Biochemist: A lone histidine sits amid greasy and charged side chains at this largely helical site. The target is a FERM domain-containing protein from a Bacteroidota bacterium, and the binder is a nanobody, numbered sequentially along its chain.

Target: MVTHSKDFEAEVRQGWFSVRRFVKDHHGKRPDLTAVLLLIGLNEVSHASESPSKEEIVDLIHVGTCTSLSIGEHYVLKQKDNQDWPHFELDKPLPSFESMRTQETYLKYYVIQYFKSKHYISDND

Starting nanobody: EVQLVESGGGLVQAGESLRLSCAASGSLFIILAMGWYRQPPGKQREGVAAIYSDDSTEYAESVKGRFAISKANAKNTVYLQMNSLRPEDTAVYYCKVRDFVGAYWGQGTQVTVSS

Computed backbone of the complex, before any changes:
């Protein structure tokens, strides 16, 4: 069961604040984690519908999640299909988490790394 | 690892009701969608009903007004109330759960509606 150190939690808290500020500055309101994952998915799927269906929104959130976790090598982009949609495969097993909060912190860490990799937020904190 | 356990299937007469349930357990992230699919004999699997995290629902046209999907978030459980059953509703019914990282399918439960 994974638990996080106080230093790791503080790092994620600081980075998450920066992510939320970036999104607020560019989209007008502060997002929750699900909204940020959707934005990552939209960034990675260039031909996504202007008015995605509920199923397409779930698909896009999945893309955002797998893209973020691929930075930690948990998922690997296997291929893009004939619609240029990315398909991921689980490579490195995800940890077992003590709680939903512990799981969310872990995912936020990789969302933060995604934003750093895109130069949306500073690498230096 | 995520497990889905379906229950509530069986044999009923036309016009009767059944209630299916599907409980998800294991290492789930936040659930985004839960739903029911069915595979009639000799046909391809088709969507029946879906419920999303915002409680919005979608139904196949053939079941609107007869079937109702619902969920119990505290139990990670989705239900399908099937009323006014017809022989055409005969199928193996599968639940599907989608979270942040994946999609998971149940093993299926047989529903048979006789005349």
């Amino acid at each position: 069961m994974v638990t996080h150190s106080k230093d790791f939690e503080a790092e994620v808290r600081q980075g998450w604040f920066s992510v939320r500020r970036f999104v607020k500055d560019h989209h007008g309101k502060r997002p929750d984690l699900t909204a940020v994952l959707l934005l990552i998915g939209l960034n990675e799927v260039s031909h996504a519908s202007e008015s995605p269906s509920k199923e397409e929104i779930v698909d896009l959130i999945h893309v955002g999640t797998c893209t973020s976790l691929s930075i930690g090598e948990h998922y690997v982009l296997k291929q893009k299909d004939n619609q240029d949609w990315p398909h991921f495969e689980l490579d490195k097993p995800l940890p077992s988490f003590e709680s939903m909060r512990t799981q969310e912190t872990y995912l936020k860490y990789y969302v933060i790394q995604y934003f750093k990799s895109k130069h949306y937020i500073s690498d230096n904190d | 690892e995520v497990q889905l356990v379906e229950s509530g299937g069986g044999l009923v007469q036309a016009g009767e009701s059944l209630r299916l349930s599907c409980a998800a357990s294991g290492s789930l992230f936040i659930i985004l969608a839960m739903g029911w699919y069915r595979q009639p004999p000799g046909k391809q699997r088709e969507g029946v009903a879906a419920i999303y995290s915002d409680d919005s629902t979608e139904y196949a046209e053939s079941v609107k007004g007869r079937f109702a999907i619902s969920k119990a978030n505290a139990k990670n459980t989705v239900y399908l109330q099937m009323n006014s059953l017809r022989p055409e509703d005969t199928a193996v019914y599968y639940c599907k759960v989608r979270d942040f990282v994946g999609a998971y399918w149940g093993q299926g439960t047989q529903v048979t509606v006789s005349s």

Structural biologist: The structures here are models, so every effect on binding is a prediction too.

Biochemist: Evaluate Phe29Gln in the nanobody's CDR1: better binder, worse binder, or equivalent?

Structural biologist: A far worse binder, by prediction. Phe29 rests against the target's Leu94, Gln103 and Leu107, whereas the mutant has no reliable pose. A polar amide is probably a poor substitute for a ring between leucines.

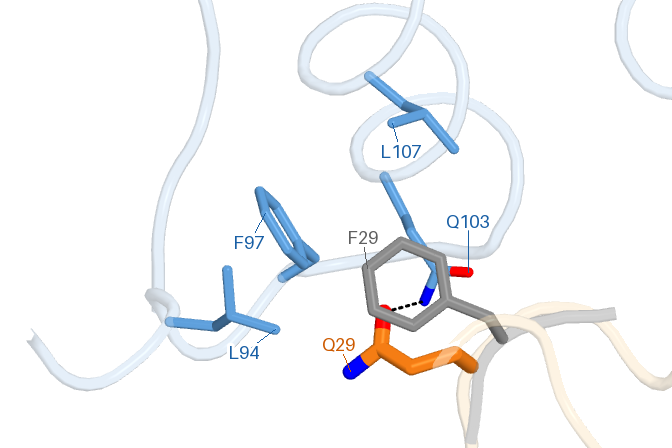
Phe29Gln near target Leu94, Gln103 and Leu107, with the old side chain gray, the new one orange and target residues blue. Here and below, any dashes link polar atoms that lie close in one sampled model; the description keeps to bonds found in a majority of the models.

Biochemist: Would Tyr52Trp, in CDR2, hurt how the nanobody sticks?

Structural biologist: No, likely no real effect. Tyrosine lies against the target's Lys54 and Val58, and tryptophan keeps both while reaching Glu55. There seems to be room for a bigger ring but little reward, so the starting sequence remains the working design.

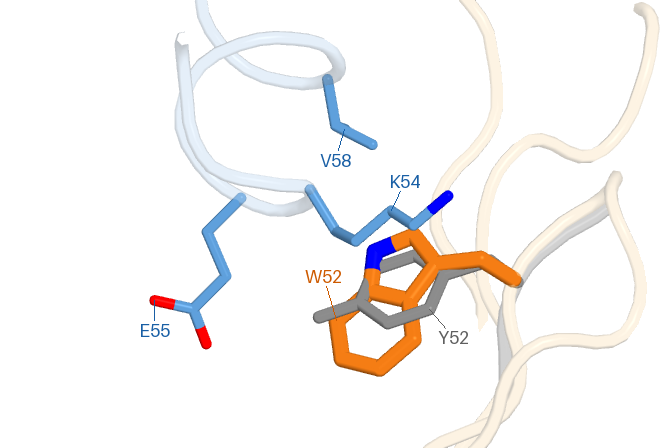
Tyr52Trp beside target Lys54, Glu55 and Val58.

Biochemist: Tell me what Phe29Thr does to affinity.

Structural biologist: Lowers it sharply, in the prediction, and the binder's placement becomes uncertain. Threonine is presumably too short and polar to cover the target's Leu94 and Leu107 as the ring does.

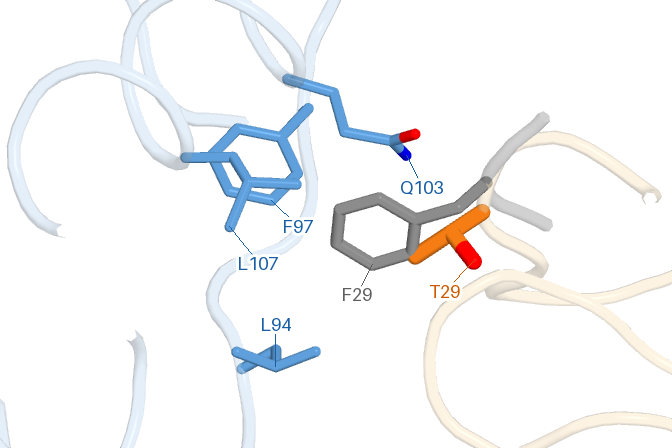
Phe29Thr beside target Leu94, Phe97, Gln103 and Leu107.

Biochemist: Is binding lower or higher after Leu28Asp + Asp54Asn?

Structural biologist: Much lower, as modeled, with no trustworthy pose. In the working design, CDR1's Leu28 hydrogen-bonds through its backbone to the target's Gln103, and CDR2's Asp54 forms a salt bridge with the target's Lys54. One mutation puts a charge on a greasy position and the other removes a paired charge, so either could be responsible.

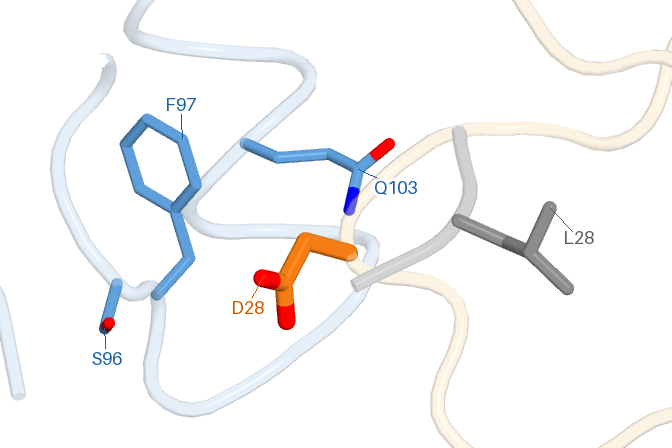
Leu28Asp beside target Ser96, Phe97 and Gln103.

Biochemist: How do you rate Phe29Ile + Val101His: better, worse, or equivalent?

Structural biologist: Predicted to be worse. Val101, in CDR3, touches the target's Tyr75 and makes a backbone hydrogen bond to His62, the site's histidine. The mutant gives no dependable pose. Isoleucine may not match Phe29's reach across the target leucines, or the new histidine may fit badly; the pair doesn't separate them.

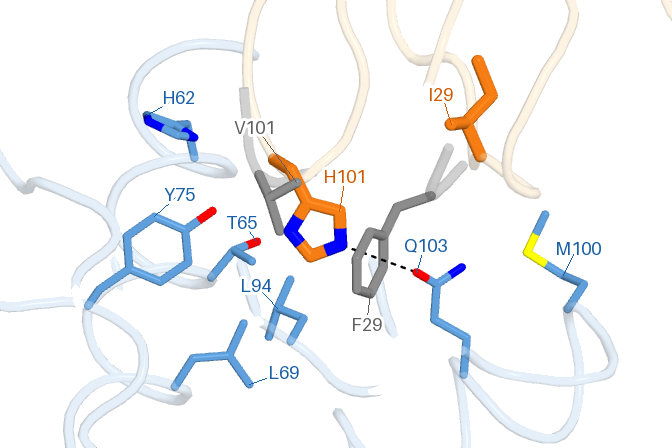
Phe29Ile + Val101His among target His62, Tyr75, Leu94 and Gln103.

Biochemist: Would Tyr52Gln hurt binding?

Structural biologist: Yes, it's predicted to hurt badly. The ring against the target's Lys54 and Val58 is gone, and the model can't settle on an arrangement. Since tryptophan is tolerated, I infer that a broad aromatic face matters here.

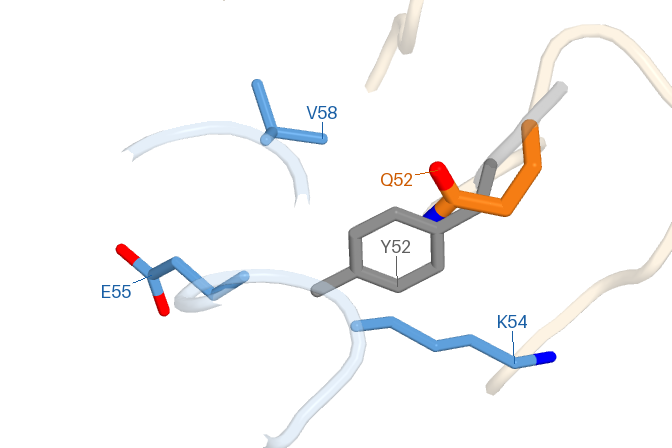
Tyr52Gln beside target Lys54, Glu55 and Val58.

Biochemist: What does Arg98Ile, in CDR3, do to affinity?

Structural biologist: Lowers the predicted affinity a great deal. Arg98 lies along the target's Val58 and forms a salt bridge with Asp59. Isoleucine offers no charge to that acid, which may be why no convincing pose emerges.

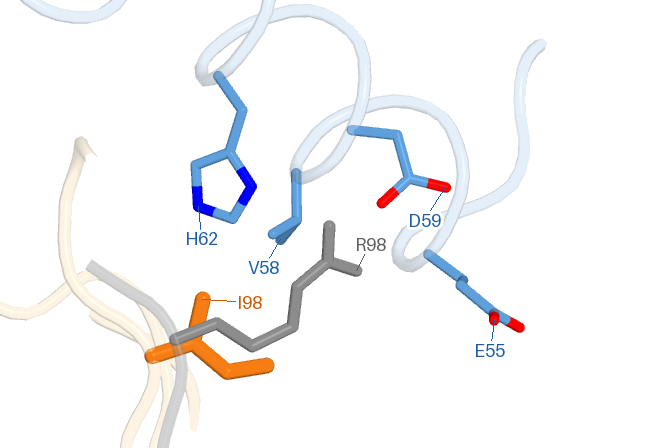
Arg98Ile beside target Glu55, Val58, Asp59 and His62.

Biochemist: Is binding lower or higher after Ser53Leu + Val101Thr?

Structural biologist: Higher, by prediction, and this becomes the working design. Position 53, in CDR2, has no lasting target contact as either residue. Thr101 keeps the backbone bond to the target's His62 but gives up Tyr75. Elsewhere, the binder's Arg98 gains a salt bridge to Glu55, its Phe29 trades Leu94 for Glu104, and its Ser56 loses a hydrogen bond to Lys54. The added bridge may help, but neither mutation can be credited alone.

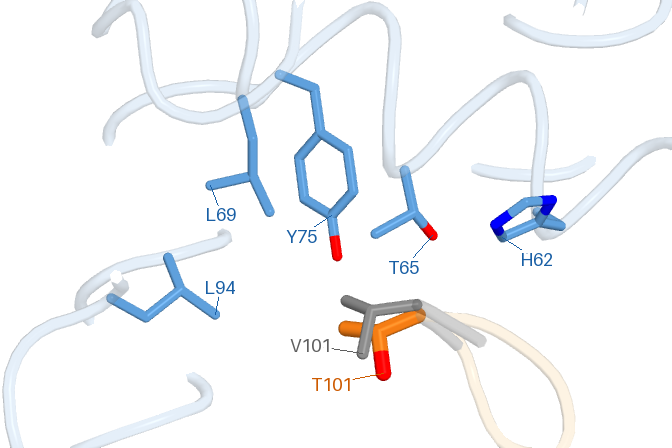
Val101Thr near target His62, Thr65 and Tyr75.

Biochemist: Evaluate Asp54Thr on that background.

Structural biologist: A much worse binder in the model, with no well-defined pose. Threonine can't replace the binder's salt bridge to the target's Lys54. The earlier pair containing Asp54Asn also removes that charge, so both results fit a need for an acid here.

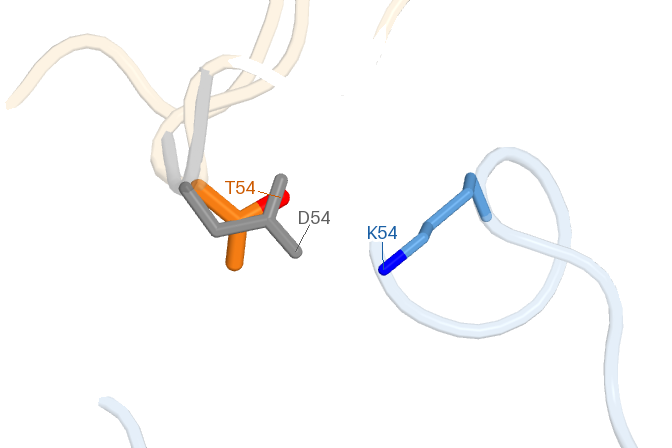
Asp54Thr laid onto the earlier design's pose, beside target Lys54.

Biochemist: Would Phe100Thr, in CDR3, hurt?

Structural biologist: No, likely no real effect, and the working design stands. Phe100 nestles among the target's Leu33, Thr34, Leu37, Ile61, Thr65 and Leu107, with a backbone hydrogen bond to Thr65. Threonine touches Thr65 and bonds through its backbone to His62. Meanwhile the binder's Phe29 shifts from Glu104 and Leu107 to Leu94 and Phe97, and its Ile30 meets Thr34. That repacking might compensate, but the contacts don't fully explain why losing the ring costs so little.

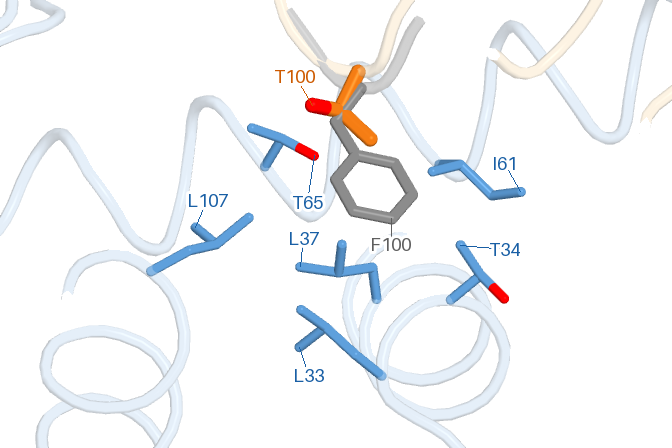
Phe100Thr among target Leu33, Thr34, Leu37, Ile61, Thr65 and Leu107.

Biochemist: Tell me what Arg98Lys does to affinity.

Structural biologist: Lowers it steeply, according to the prediction. Yet lysine keeps the bridges to the target's Glu55 and Asp59 and the contact with Val58. The binder's Tyr52 loses a hydrogen bond to Glu55 and its Phe29 leaves Glu104, while its Ser56 regains Lys54 and its Glu58 moves away from the like-charged Glu55. These mixed shifts don't account for so large a drop. Arginine's broad guanidinium may engage the acids better.

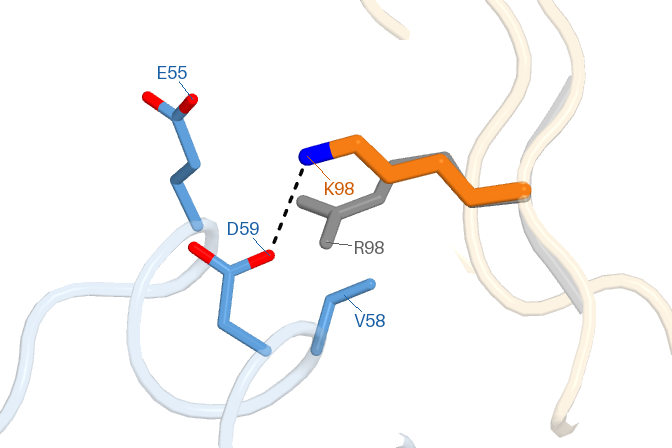
Arg98Lys beside target Glu55, Val58 and Asp59.

Biochemist: Is binding lower or higher after Ile30Phe, in CDR1?

Structural biologist: Lower, as computed. Ile30 only grazes the target's Thr34, Met100 and Glu104, and phenylalanine merely brushes Thr34 and Met100. The neighboring Phe29 loses Glu104, although the binder's Glu58 again escapes the target's Glu55. The extra bulk may disturb the loop without adding useful packing.

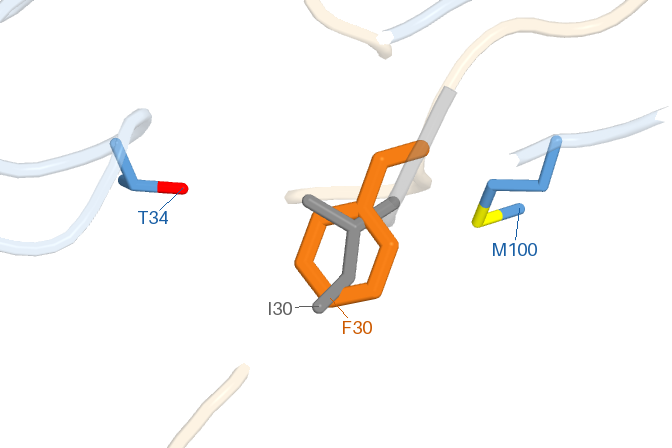
Ile30Phe beside target Thr34 and Met100.

Biochemist: Evaluate Tyr52Phe: better, worse, or equivalent?

Structural biologist: A better binder, by prediction, so it joins the working design. By now Tyr52 leans on the target's Lys54 and Glu55 and hydrogen-bonds to Glu55. Phenylalanine keeps the packing without that bond. Perhaps the hydroxyl doesn't repay the cost of shedding its water. Taken with tryptophan and glutamine, this suggests the ring is what counts.

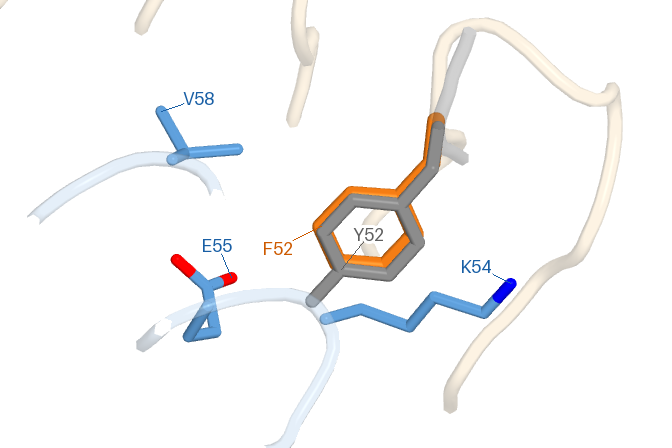
Tyr52Phe beside target Lys54, Glu55 and Val58.

Biochemist: Would Phe100Tyr hurt how it sticks?

Structural biologist: No, it should help a great deal, and it's carried forward. Tyrosine keeps the ring's contacts in the target's pocket and the backbone bond to Thr65, then adds hydrogen bonds to both the side chain and backbone of Thr34. Threonine here matches phenylalanine, so bulk alone seems to earn little. The gain probably comes from a ring delivering a hydroxyl to well-placed partners.

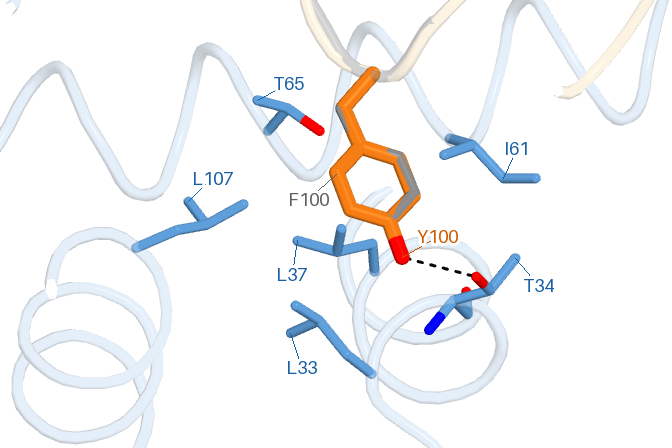
Phe100Tyr among target Leu33, Thr34, Leu37, Ile61, Thr65 and Leu107.

Biochemist: What does Ser56Ala, in CDR2, do to affinity?

Structural biologist: Leaves the predicted affinity essentially unchanged, so serine stays. Ser56 now only skims the target's Lys54. Alanine sits against it, and the binder's Phe52 picks up Val58, but these additions apparently count for little.

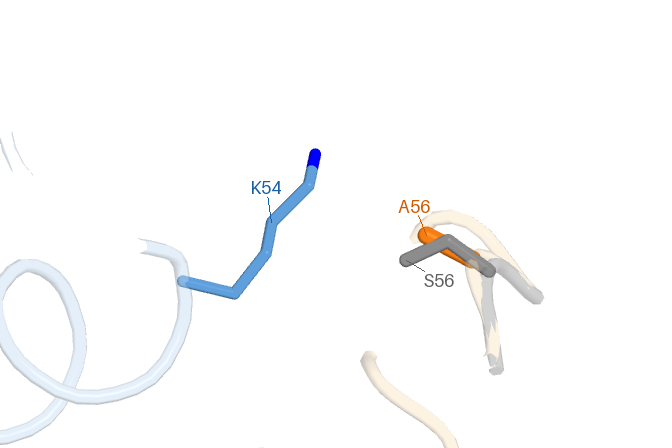
Ser56Ala beside target Lys54.

Biochemist: Is binding lower or higher after Arg98Val?

Structural biologist: Far lower, in the model. The bridges to the target's Glu55 and Asp59 vanish, valine hardly reaches Val58, and the binder's Phe52 loses Glu55. With isoleucine and lysine also faring poorly, the position seems to need arginine's shape as well as its charge.

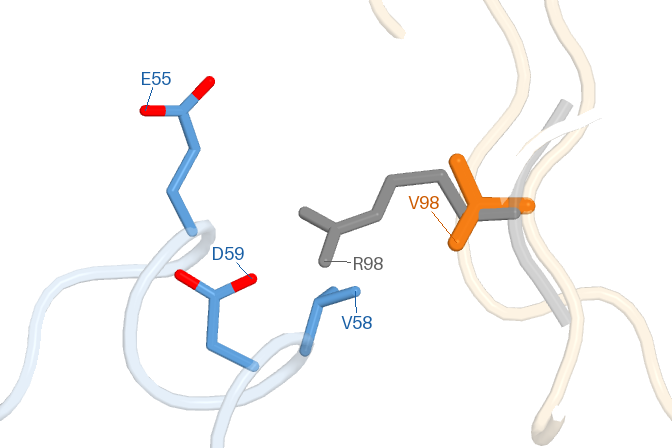
Arg98Val beside target Glu55, Val58 and Asp59.

Biochemist: Which design comes out best overall?

Structural biologist: The one carrying Tyr52Phe + Ser53Leu + Phe100Tyr + Val101Thr. It's predicted to bind far better than the start, with a confidently modeled interface.

Final nanobody: EVQLVESGGGLVQAGESLRLSCAASGSLFIILAMGWYRQPPGKQREGVAAIFLDDSTEYAESVKGRFAISKANAKNTVYLQMNSLRPEDTAVYYCKVRDYTGAYWGQGTQVTVSS

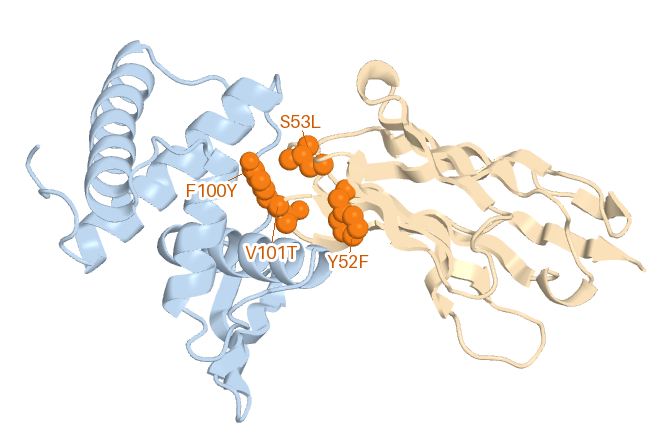
The whole final complex, with the target pale blue, the binder pale orange and side chains that differ from the start as orange spheres.

Biochemist: So what does this target want from a binder?

Structural biologist: The predictions favor tyrosine at binder position 100, filling a greasy pocket and hydrogen-bonding to the target's Thr34. They favor arginine at 98 facing Glu55 and Asp59, aspartate at 54 facing Lys54, and phenylalanine at 29 against Gln103 and Leu107. Position 52 suits an aromatic ring, preferably phenylalanine. The binder's Leu28 and Thr101 add backbone bonds to Gln103 and His62, and its Leu32 covers Val58 and Ile61, though none is probed alone. Thr101 and Leu53 are supported only as a pair.

The models argue against small or polar replacements at 29, glutamine at 52, a bulky ring at 30, neutralizing 54, and replacing the arginine at 98, even with lysine.